# Single substitutions in a minibinder against a peptidase M15A domain

The target was a peptidase M15A C-terminal domain-containing protein.

Target sequence: MPHKISQHFHRIEFACNCGCGFDTVDVDTLAILEAARTHFGRPVVVNSGCRCPEYTAKVGGAPNSQHTLGRAADIRVQGVEPDEVYDWLAANFPATSLGRYQTFTHVDTRTHGPARW

Starting sequence of the minibinder: NFAKRFKEAISKQLDDEDDYDPEEERAFFESFITKLVDAVAYGFSVKNLLKKYGLTDLSDEDYRRFEKAAKSLKEEPIDIDEAYRIFDEVLQ

Backbone model:
Amino acid sequence: MPHKISQHFHRIEFACNCGCGFDTVDVDTLAILEAARTHFGRPVVVNSGCRCPEYTAKVGGAPNSQHTLGRAADIRVQGVEPDEVYDWLAANFPATSLGRYQTFTHVDTRTHGPARW
Amino acid sequence: NFAKRFKEAISKQLDDEDDYDPEEERAFFESFITKLVDAVAYGFSVKNLLKKYGLTDLSDEDYRRFEKAAKSLKEEPIDIDEAYRIFDEVLQ
Repeated sequence: MPHKISQHFHRIEFACNCGCGFDTVDVDTLAILEAARTHFGRPVVVNSGCRCPEYTAKVGGAPNSQHTLGRAADIRVQGVEPDEVYDWLAANFPATSLGRYQTFTHVDTRTHGPARW
Repeated sequence: NFAKRFKEAISKQLDDEDDYDPEEERAFFESFITKLVDAVAYGFSVKNLLKKYGLTDLSDEDYRRFEKAAKSLKEEPIDIDEAYRIFDEVLQ
């Protein structure tokens, strides 16, 4: 059953897309997503959160992806361009790792970053 | 109508007395539709996903229609209004 794990997010939003139940998103990652939600004033869509190893392999993801650790989320902010989301996060969370994509922004809290792409 | 059924299922489960916000519901729906499209694309159970979101009283034919409709969504980002329209057509 869905339940809120923060002001704007429910745990099920971070569950692995394969349906296995892996949903233990990192608290620091969640806090960053809440900060983005507050700043932009618009809903944040979580396209992908946790990814179990089996799902990661099927979608061609790296075995050591931060999604397999529950430390990553791929997000959009409704009505805000992905580049604007990326740029704001880069400026305000300098230790956070970020990936720039055409339709979403990748955010993760890897312990030996930041990585930027 | 899919939109109505989805809202009813989610409202009962979320017990959303203090924080109901239609814009947050749309974002939640978009996240759900993204997961549904991924489940179909990569061969994961649509039925299990729908059940996790509280959509449990669907016939086997309804699950098949959902799966077929999800396969027809090709745009990224997904057009949420188009997704609602497609699902409404298959669940009426």

Every structure and outcome described here was predicted by computation, and no binding was measured.

## 1. Asp18Glu

The first mutant lengthened an acidic side chain in a binder loop. Asp18 had no assignable contacts, because the starting design could not be placed reliably on the target. Predicted affinity improved over the starting design, and the mutant became the parent sequence. Glu18 made no lasting contact with the target, so the gain had no evident structural explanation.

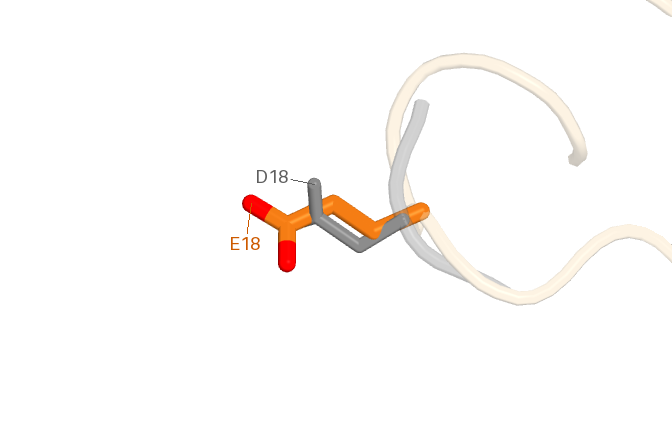
Asp18Glu, with the old side chain gray and the new one orange; target residues, blue in these close-ups, are too distant to appear. These views use one predicted model apiece and draw its polar contacts as dashes; only those that persist from model to model count as bonds in the text.

## 2. Ser31Thr

Ser31, in the binder's second helix, formed a hydrogen bond to the backbone of target Val46. With Ser31Thr, the binder was expected to bind less tightly, and its placement became uncertain. Threonine retains the hydroxyl, so the added methyl group may have been awkward in this sequence, although no contacts were available to show it.

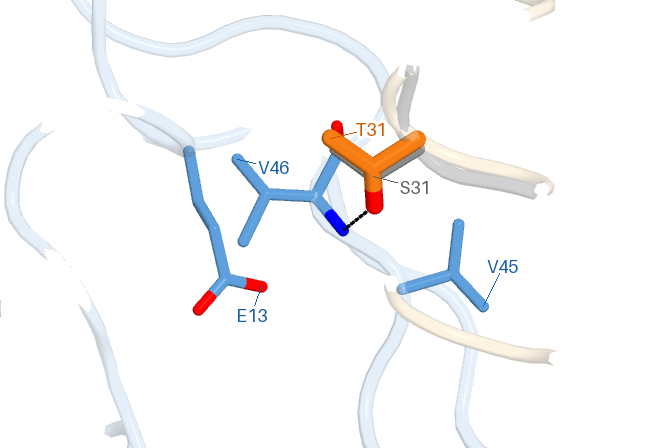
Ser31Thr beside target Glu13, Val45 and Val46.

## 3. Lys35Gln

Lys35, one turn along the same helix, hydrogen-bonded to target Asn17 and to the backbone of target Glu13 and Ala15, while lying against Glu13 and Asn17. Lys35Gln greatly weakened predicted binding and left no dependable model of the complex. Shorter and uncharged, glutamine probably could not replace an ammonium group that served several acceptors at once.

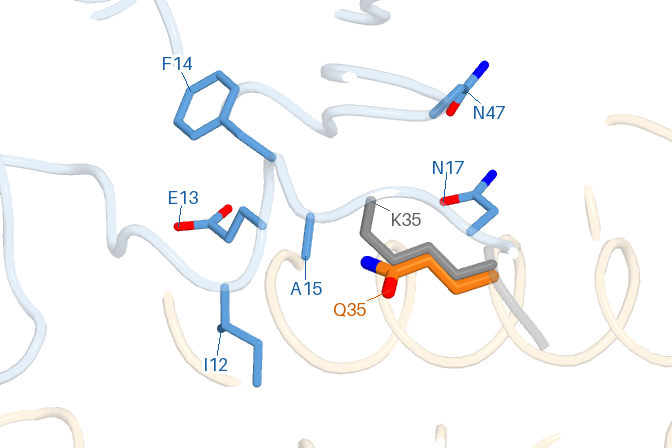
Lys35Gln among target Ile12, Glu13, Phe14, Ala15, Asn17 and Asn47.

## 4. Phe44Val

Phe44, in the loop after the second helix, rested against target Cys18, Glu54, Tyr55 and Lys58. Carrying Phe44Val, the binder formed a modelled interaction that roughly matched that of the parent sequence, which was kept. Valine preserved these contacts except for Glu54. Binder Asp38 lost its packing against target Asn17 but gained hydrogen bonds to target Tyr55, perhaps offsetting the smaller side chain.

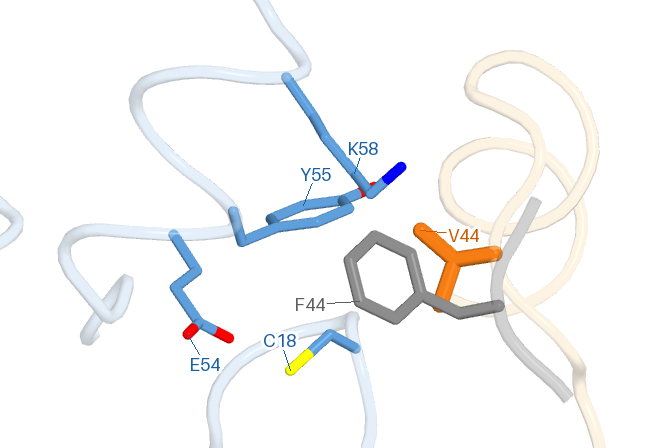
Phe44Val with target Cys18, Glu54, Tyr55 and Lys58.

## 5. Glu24Leu

Glu24, in the second helix, formed a salt bridge with target Arg37 and touched Pro43. Under Glu24Leu, computed affinity fell below that of the parent sequence. Leucine only grazed target His8 and Pro43. Binder Ala27 also reached Pro43, but this apparently did not repay the lost charge pair.

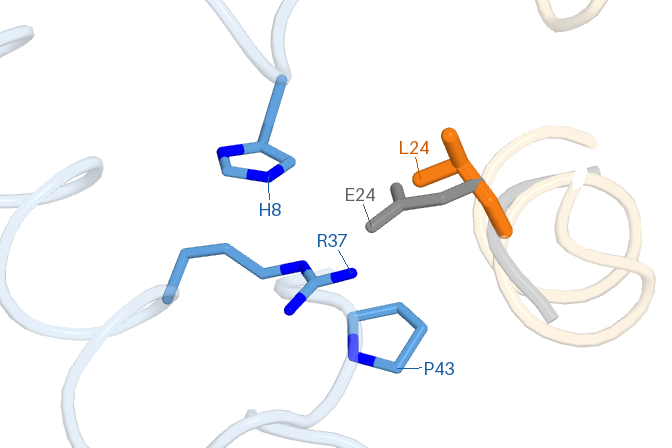
Glu24Leu near target His8, Arg37 and Pro43.

## 6. Phe44Glu

This mutant put a carboxylate where the binder's Phe44 ring met target Cys18, Glu54, Tyr55 and Lys58. With Phe44Glu, the binder was expected to bind far less tightly, and no reliable arrangement emerged. Since valine had been tolerated, the likely fault was negative charge in a largely nonpolar contact beside Glu54.

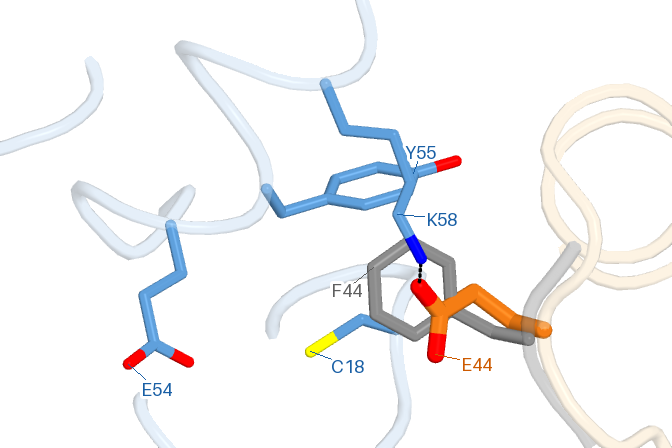
Phe44Glu facing target Cys18, Glu54, Tyr55 and Lys58.

## 7. Tyr53Phe

Tyr53, in the binder's third helix, leaned on target Ile12. Tyr53Phe left predicted binding essentially unchanged and was not adopted. Phenylalanine kept the contact, and binder Lys52 also met Ile12. The hydroxyl thus seemed dispensable against this aliphatic side chain.

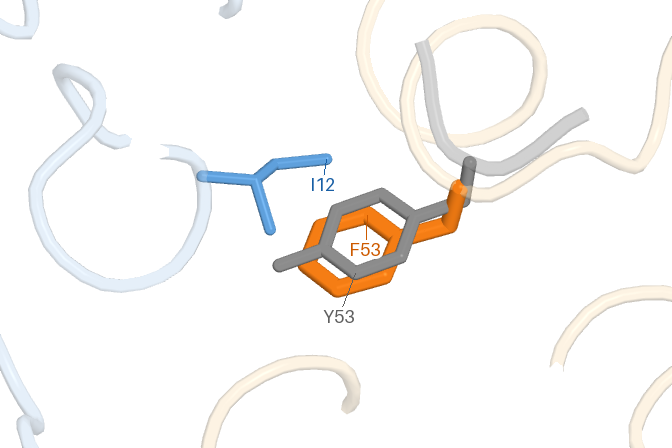
Tyr53Phe beside target Ile12.

## 8. Thr34Ser

Thr34, in the second helix, lay against target Asn47. Carrying Thr34Ser, the binder formed a predicted interaction weaker than that of the parent sequence. Serine hydrogen-bonded to Asn47, and binder Asp38 to target Tyr55, while binder Phe44 lost touch with target Glu54. The new hydrogen bonds may have been worth less than the packing given up.

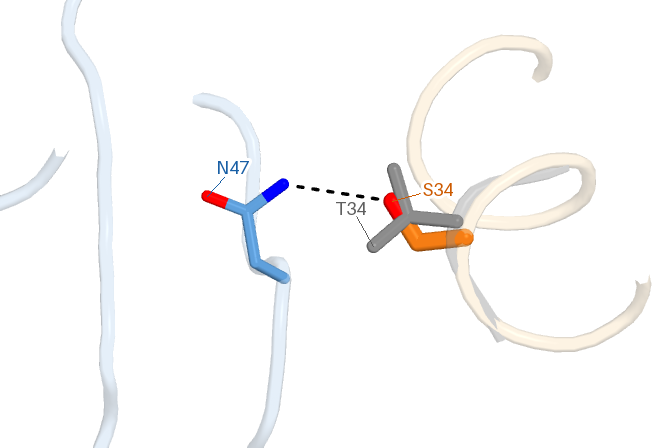
Thr34Ser beside target Asn47.

## 9. Thr34Lys

The same binder threonine, next to target Asn47, was exchanged for a long, basic residue. Predicted affinity improved greatly, and Thr34Lys was carried forward into the parent sequence. Lysine also lay against Asn47, possibly offering it more surface. Binder Asp38 gained a hydrogen bond to target Tyr55, but it had done so with serine too, so the contacts did not account for the size of the gain.

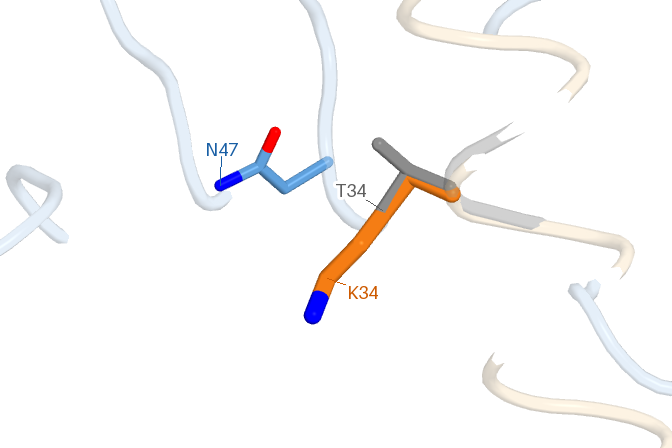
Thr34Lys beside target Asn47.

## 10. Lys35Ile

Isoleucine replaced the binder lysine that hydrogen-bonded to target Glu13, Ala15 and Asn17. With Lys35Ile, the binder was expected to bind much less tightly, and its position on the target became indeterminate. Isoleucine has no side-chain donor. Together with the glutamine result, this suggested a need for lysine's reach and charge.

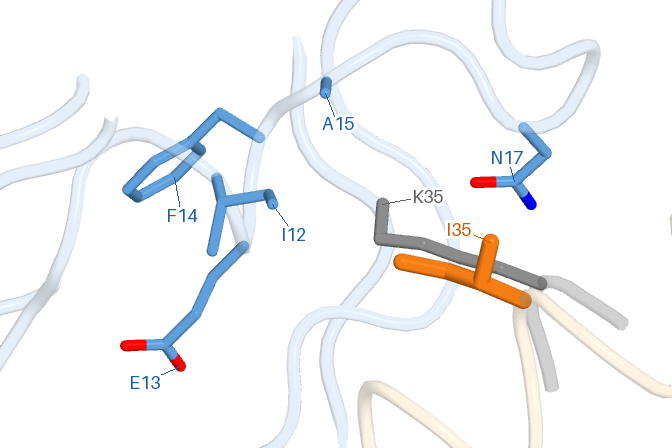
Lys35Ile among target Ile12, Glu13, Phe14, Ala15 and Asn17.

## 11. Gln13His

Gln13, in the binder's first helix, touched target Pro2. Gln13His made little difference to predicted binding, and the parent sequence stood. Histidine held no persistent contact with the target, implying that the contact with Pro2 had contributed little.

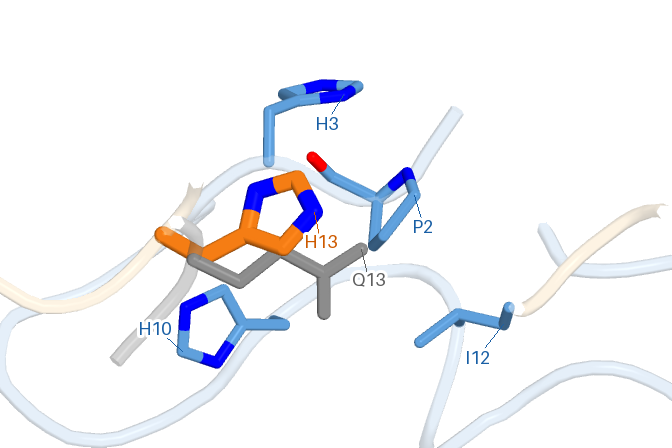
Gln13His near target Pro2, His3, His10 and Ile12.

## 12. Phe44Val

Valine was tried again, now alongside Lys34, in place of the binder ring that touched target Cys18, Glu54, Tyr55 and Lys58. Carrying Phe44Val, the binder formed a modelled interaction weaker than that of the parent sequence. Valine again missed Glu54, and binder Tyr42 lost contact with target Lys58. Binder Asp38 gained a backbone hydrogen bond to Tyr55, but its other bond to that residue was already present, so there may have been less compensation than in mutant 4.

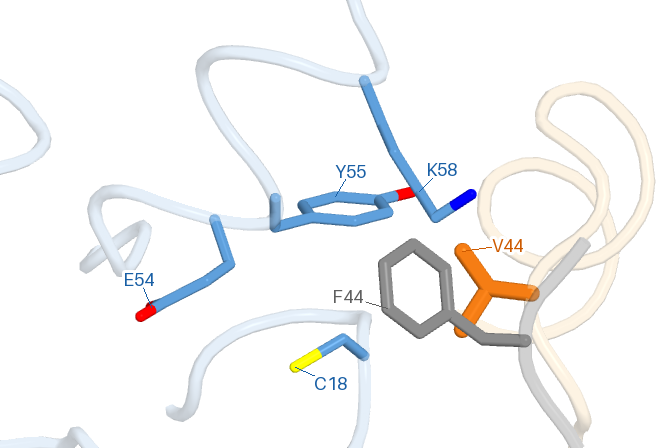
Phe44Val in the Lys34 background, with target Cys18, Glu54, Tyr55 and Lys58.

## 13. Glu23Tyr

Glu23, in the second helix, formed a salt bridge with target Arg42. Under Glu23Tyr, computed affinity dropped far below that of the parent sequence. Tyrosine merely brushed target Pro43. Binder Phe28 reached target Pro2, and binder Lys52 hydrogen-bonded to the backbone of target Gly19, but neither seemed to make up for trading a charge pair for a poorly seated ring.

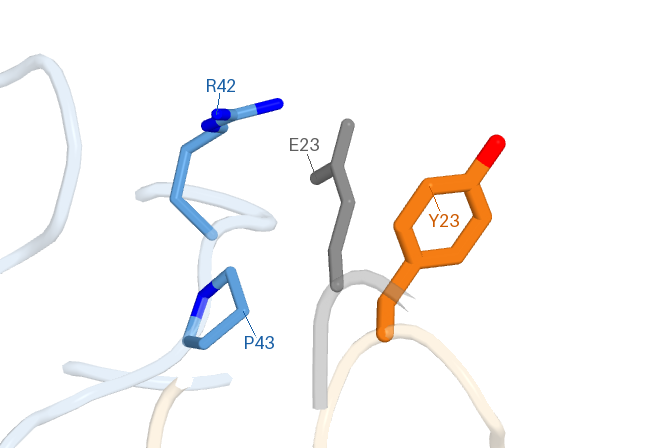
Glu23Tyr near target Arg42 and Pro43.

## 14. Phe32Met

Phe32, in the second helix, made no consistent contact with the target. With Phe32Met, the binder was expected to bind more tightly, and this mutant became the parent sequence. Methionine settled against target Ile12 and Glu13, probably because a flexible chain could reach where a rigid ring could not. Binder Glu17 and Tyr42 gained contacts with target Lys4 and Tyr55, respectively, while binder Asp38 lost its hydrogen bond to Tyr55.

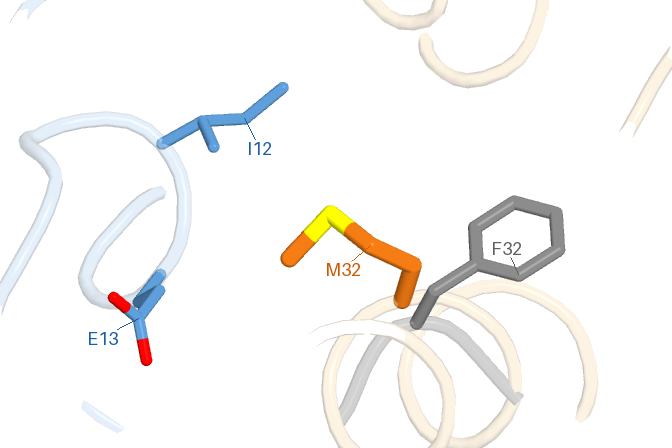
Phe32Met beside target Ile12 and Glu13.

## 15. Ser31Thr

Threonine again replaced the binder serine bonded to the backbone of target Val46, now with Met32 and Lys34 present. Ser31Thr left predicted binding about the same and was not retained. Threonine preserved the hydrogen bond and touched target Glu13 and Val46. The improved parent sequence apparently accommodated a methyl group that had been costly in mutant 2.

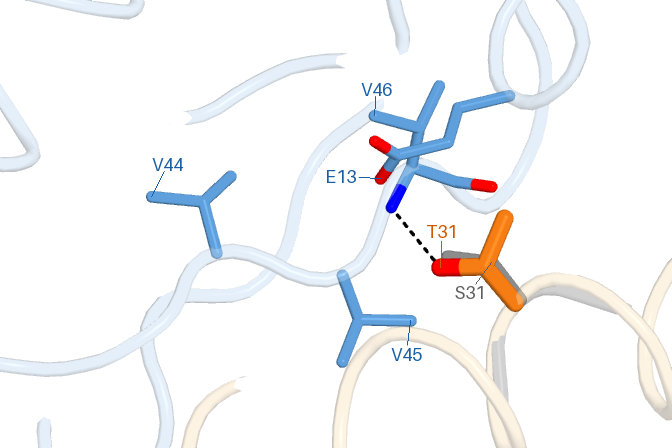
Ser31Thr with target Glu13, Val44, Val45 and Val46.

## 16. Met32Asp

Binder Met32 lay against target Ile12 and Glu13. Carrying Met32Asp, the binder formed a predicted interaction far weaker than that of the parent sequence, with no well-defined placement. A short carboxylate would offer Ile12 little nonpolar surface and would probably repel Glu13.

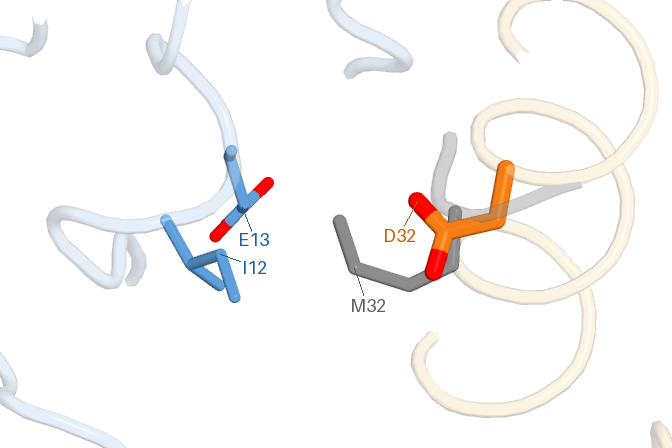
Met32Asp beside target Ile12 and Glu13.

## 17. Leu49Tyr

Leu49, in the third helix, sat against target Gly19. Under Leu49Tyr, predicted affinity diminished sharply relative to the parent sequence. Tyrosine touched target Cys18 as well as Gly19, and binder Leu14, Asp38 and Lys52 gained contacts. However, binder Asn48 left Gly19, and binder Glu17 lost its packing against target Lys4 and its hydrogen bond to target His10. The larger ring may have shifted the binder's seating.

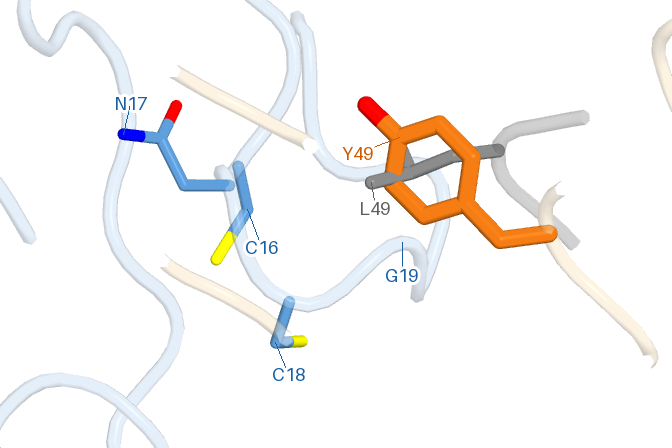
Leu49Tyr along target Cys16, Asn17, Cys18 and Gly19.

## 18. Glu24Asp

This substitution shortened the binder acid that paired with target Arg37 and touched Pro43. With Glu24Asp, the binder was expected to bind about as tightly, and the parent sequence was kept. Aspartate preserved the salt bridge and touched target His8 instead of Pro43. Binder Leu14 and Tyr20 also met target His10, and binder Ala27 met target Val45. Set beside the leucine result, this suggested that charge mattered more than length.

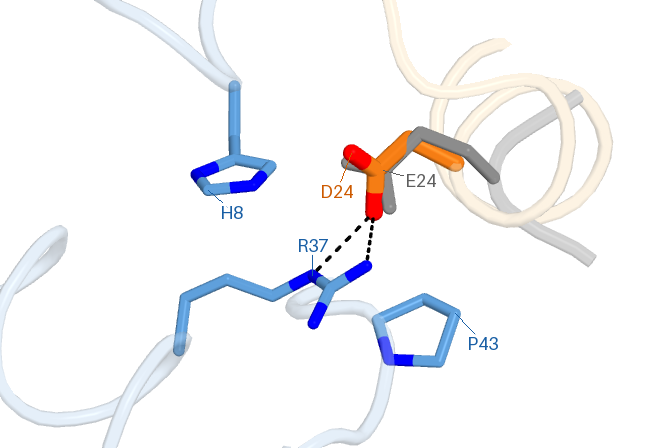
Glu24Asp near target His8, Arg37 and Pro43.

## 19. Tyr42Lys

Tyr42, at the end of the binder's second helix, rested against target Tyr55, Lys58 and Val59. Tyr42Lys severely weakened predicted binding, and the complex could no longer be modelled with confidence. Lysine probably lost the ring's broad packing while bringing a like charge near Lys58.

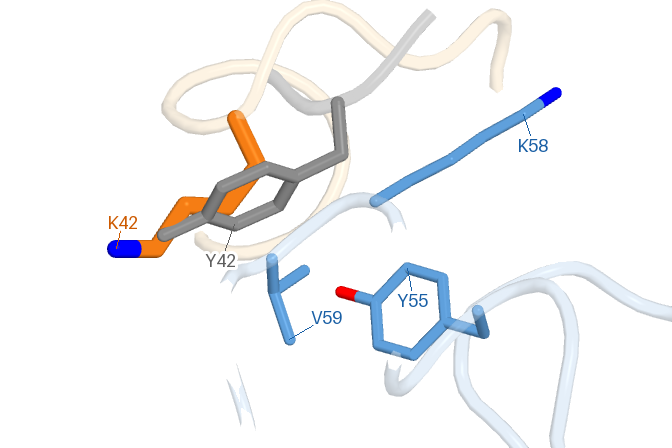
Tyr42Lys facing target Tyr55, Lys58 and Val59.

## What the predictions favored

The best design was mutant 14, which combined Asp18Glu, Phe32Met and Thr34Lys. It was predicted to bind far better than the starting design, through a confidently modelled interface.

Final sequence: NFAKRFKEAISKQLDDEEDYDPEEERAFFESMIKKLVDAVAYGFSVKNLLKKYGLTDLSDEDYRRFEKAAKSLKEEPIDIDEAYRIFDEVLQ

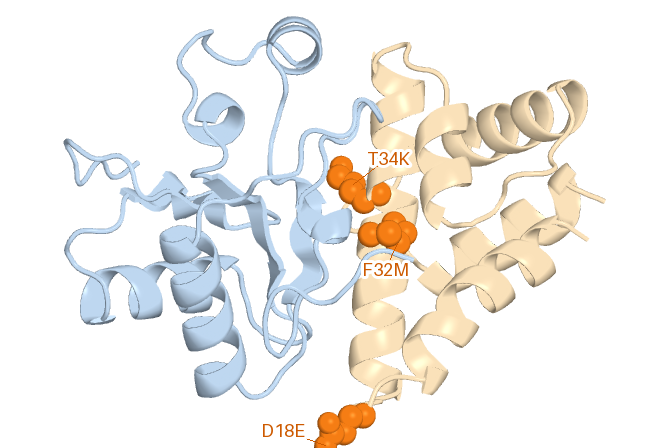
The final complex, with the target pale blue, the binder pale orange and the side chains that differ from the start as orange spheres.

The binder's second helix carried most of the interface. At its center, the predictions favored Lys35 as a charged donor to target Asn17 and the backbone of Glu13 and Ala15. They also favored a small hydroxyl at position 31 for the backbone of target Val46, flexible methionine at 32 against target Ile12 and Glu13, and lysine at 34 against target Asn47.

Near the start of that helix, acids were preferred. Either glutamate or aspartate at 24 paired with target Arg37, and Glu23 outperformed tyrosine, although its salt bridge with target Arg42 was absent from the final model. At the far end, the aromatic Tyr42 and Phe44 suited the target surface around Tyr55 and Lys58. In the third helix, leucine at 49 suited target Gly19, and either ring tested at 53 suited target Ile12. Glu18 was favored without an evident contact.

The predictions disfavored replacing Lys35, removing the acids at 23 or 24, enlarging Leu49, and placing like charges near target Glu13, Glu54 or Lys58. Additional contacts did not guarantee a better prediction, and a substitution tolerated in one parent sequence could be costly in another.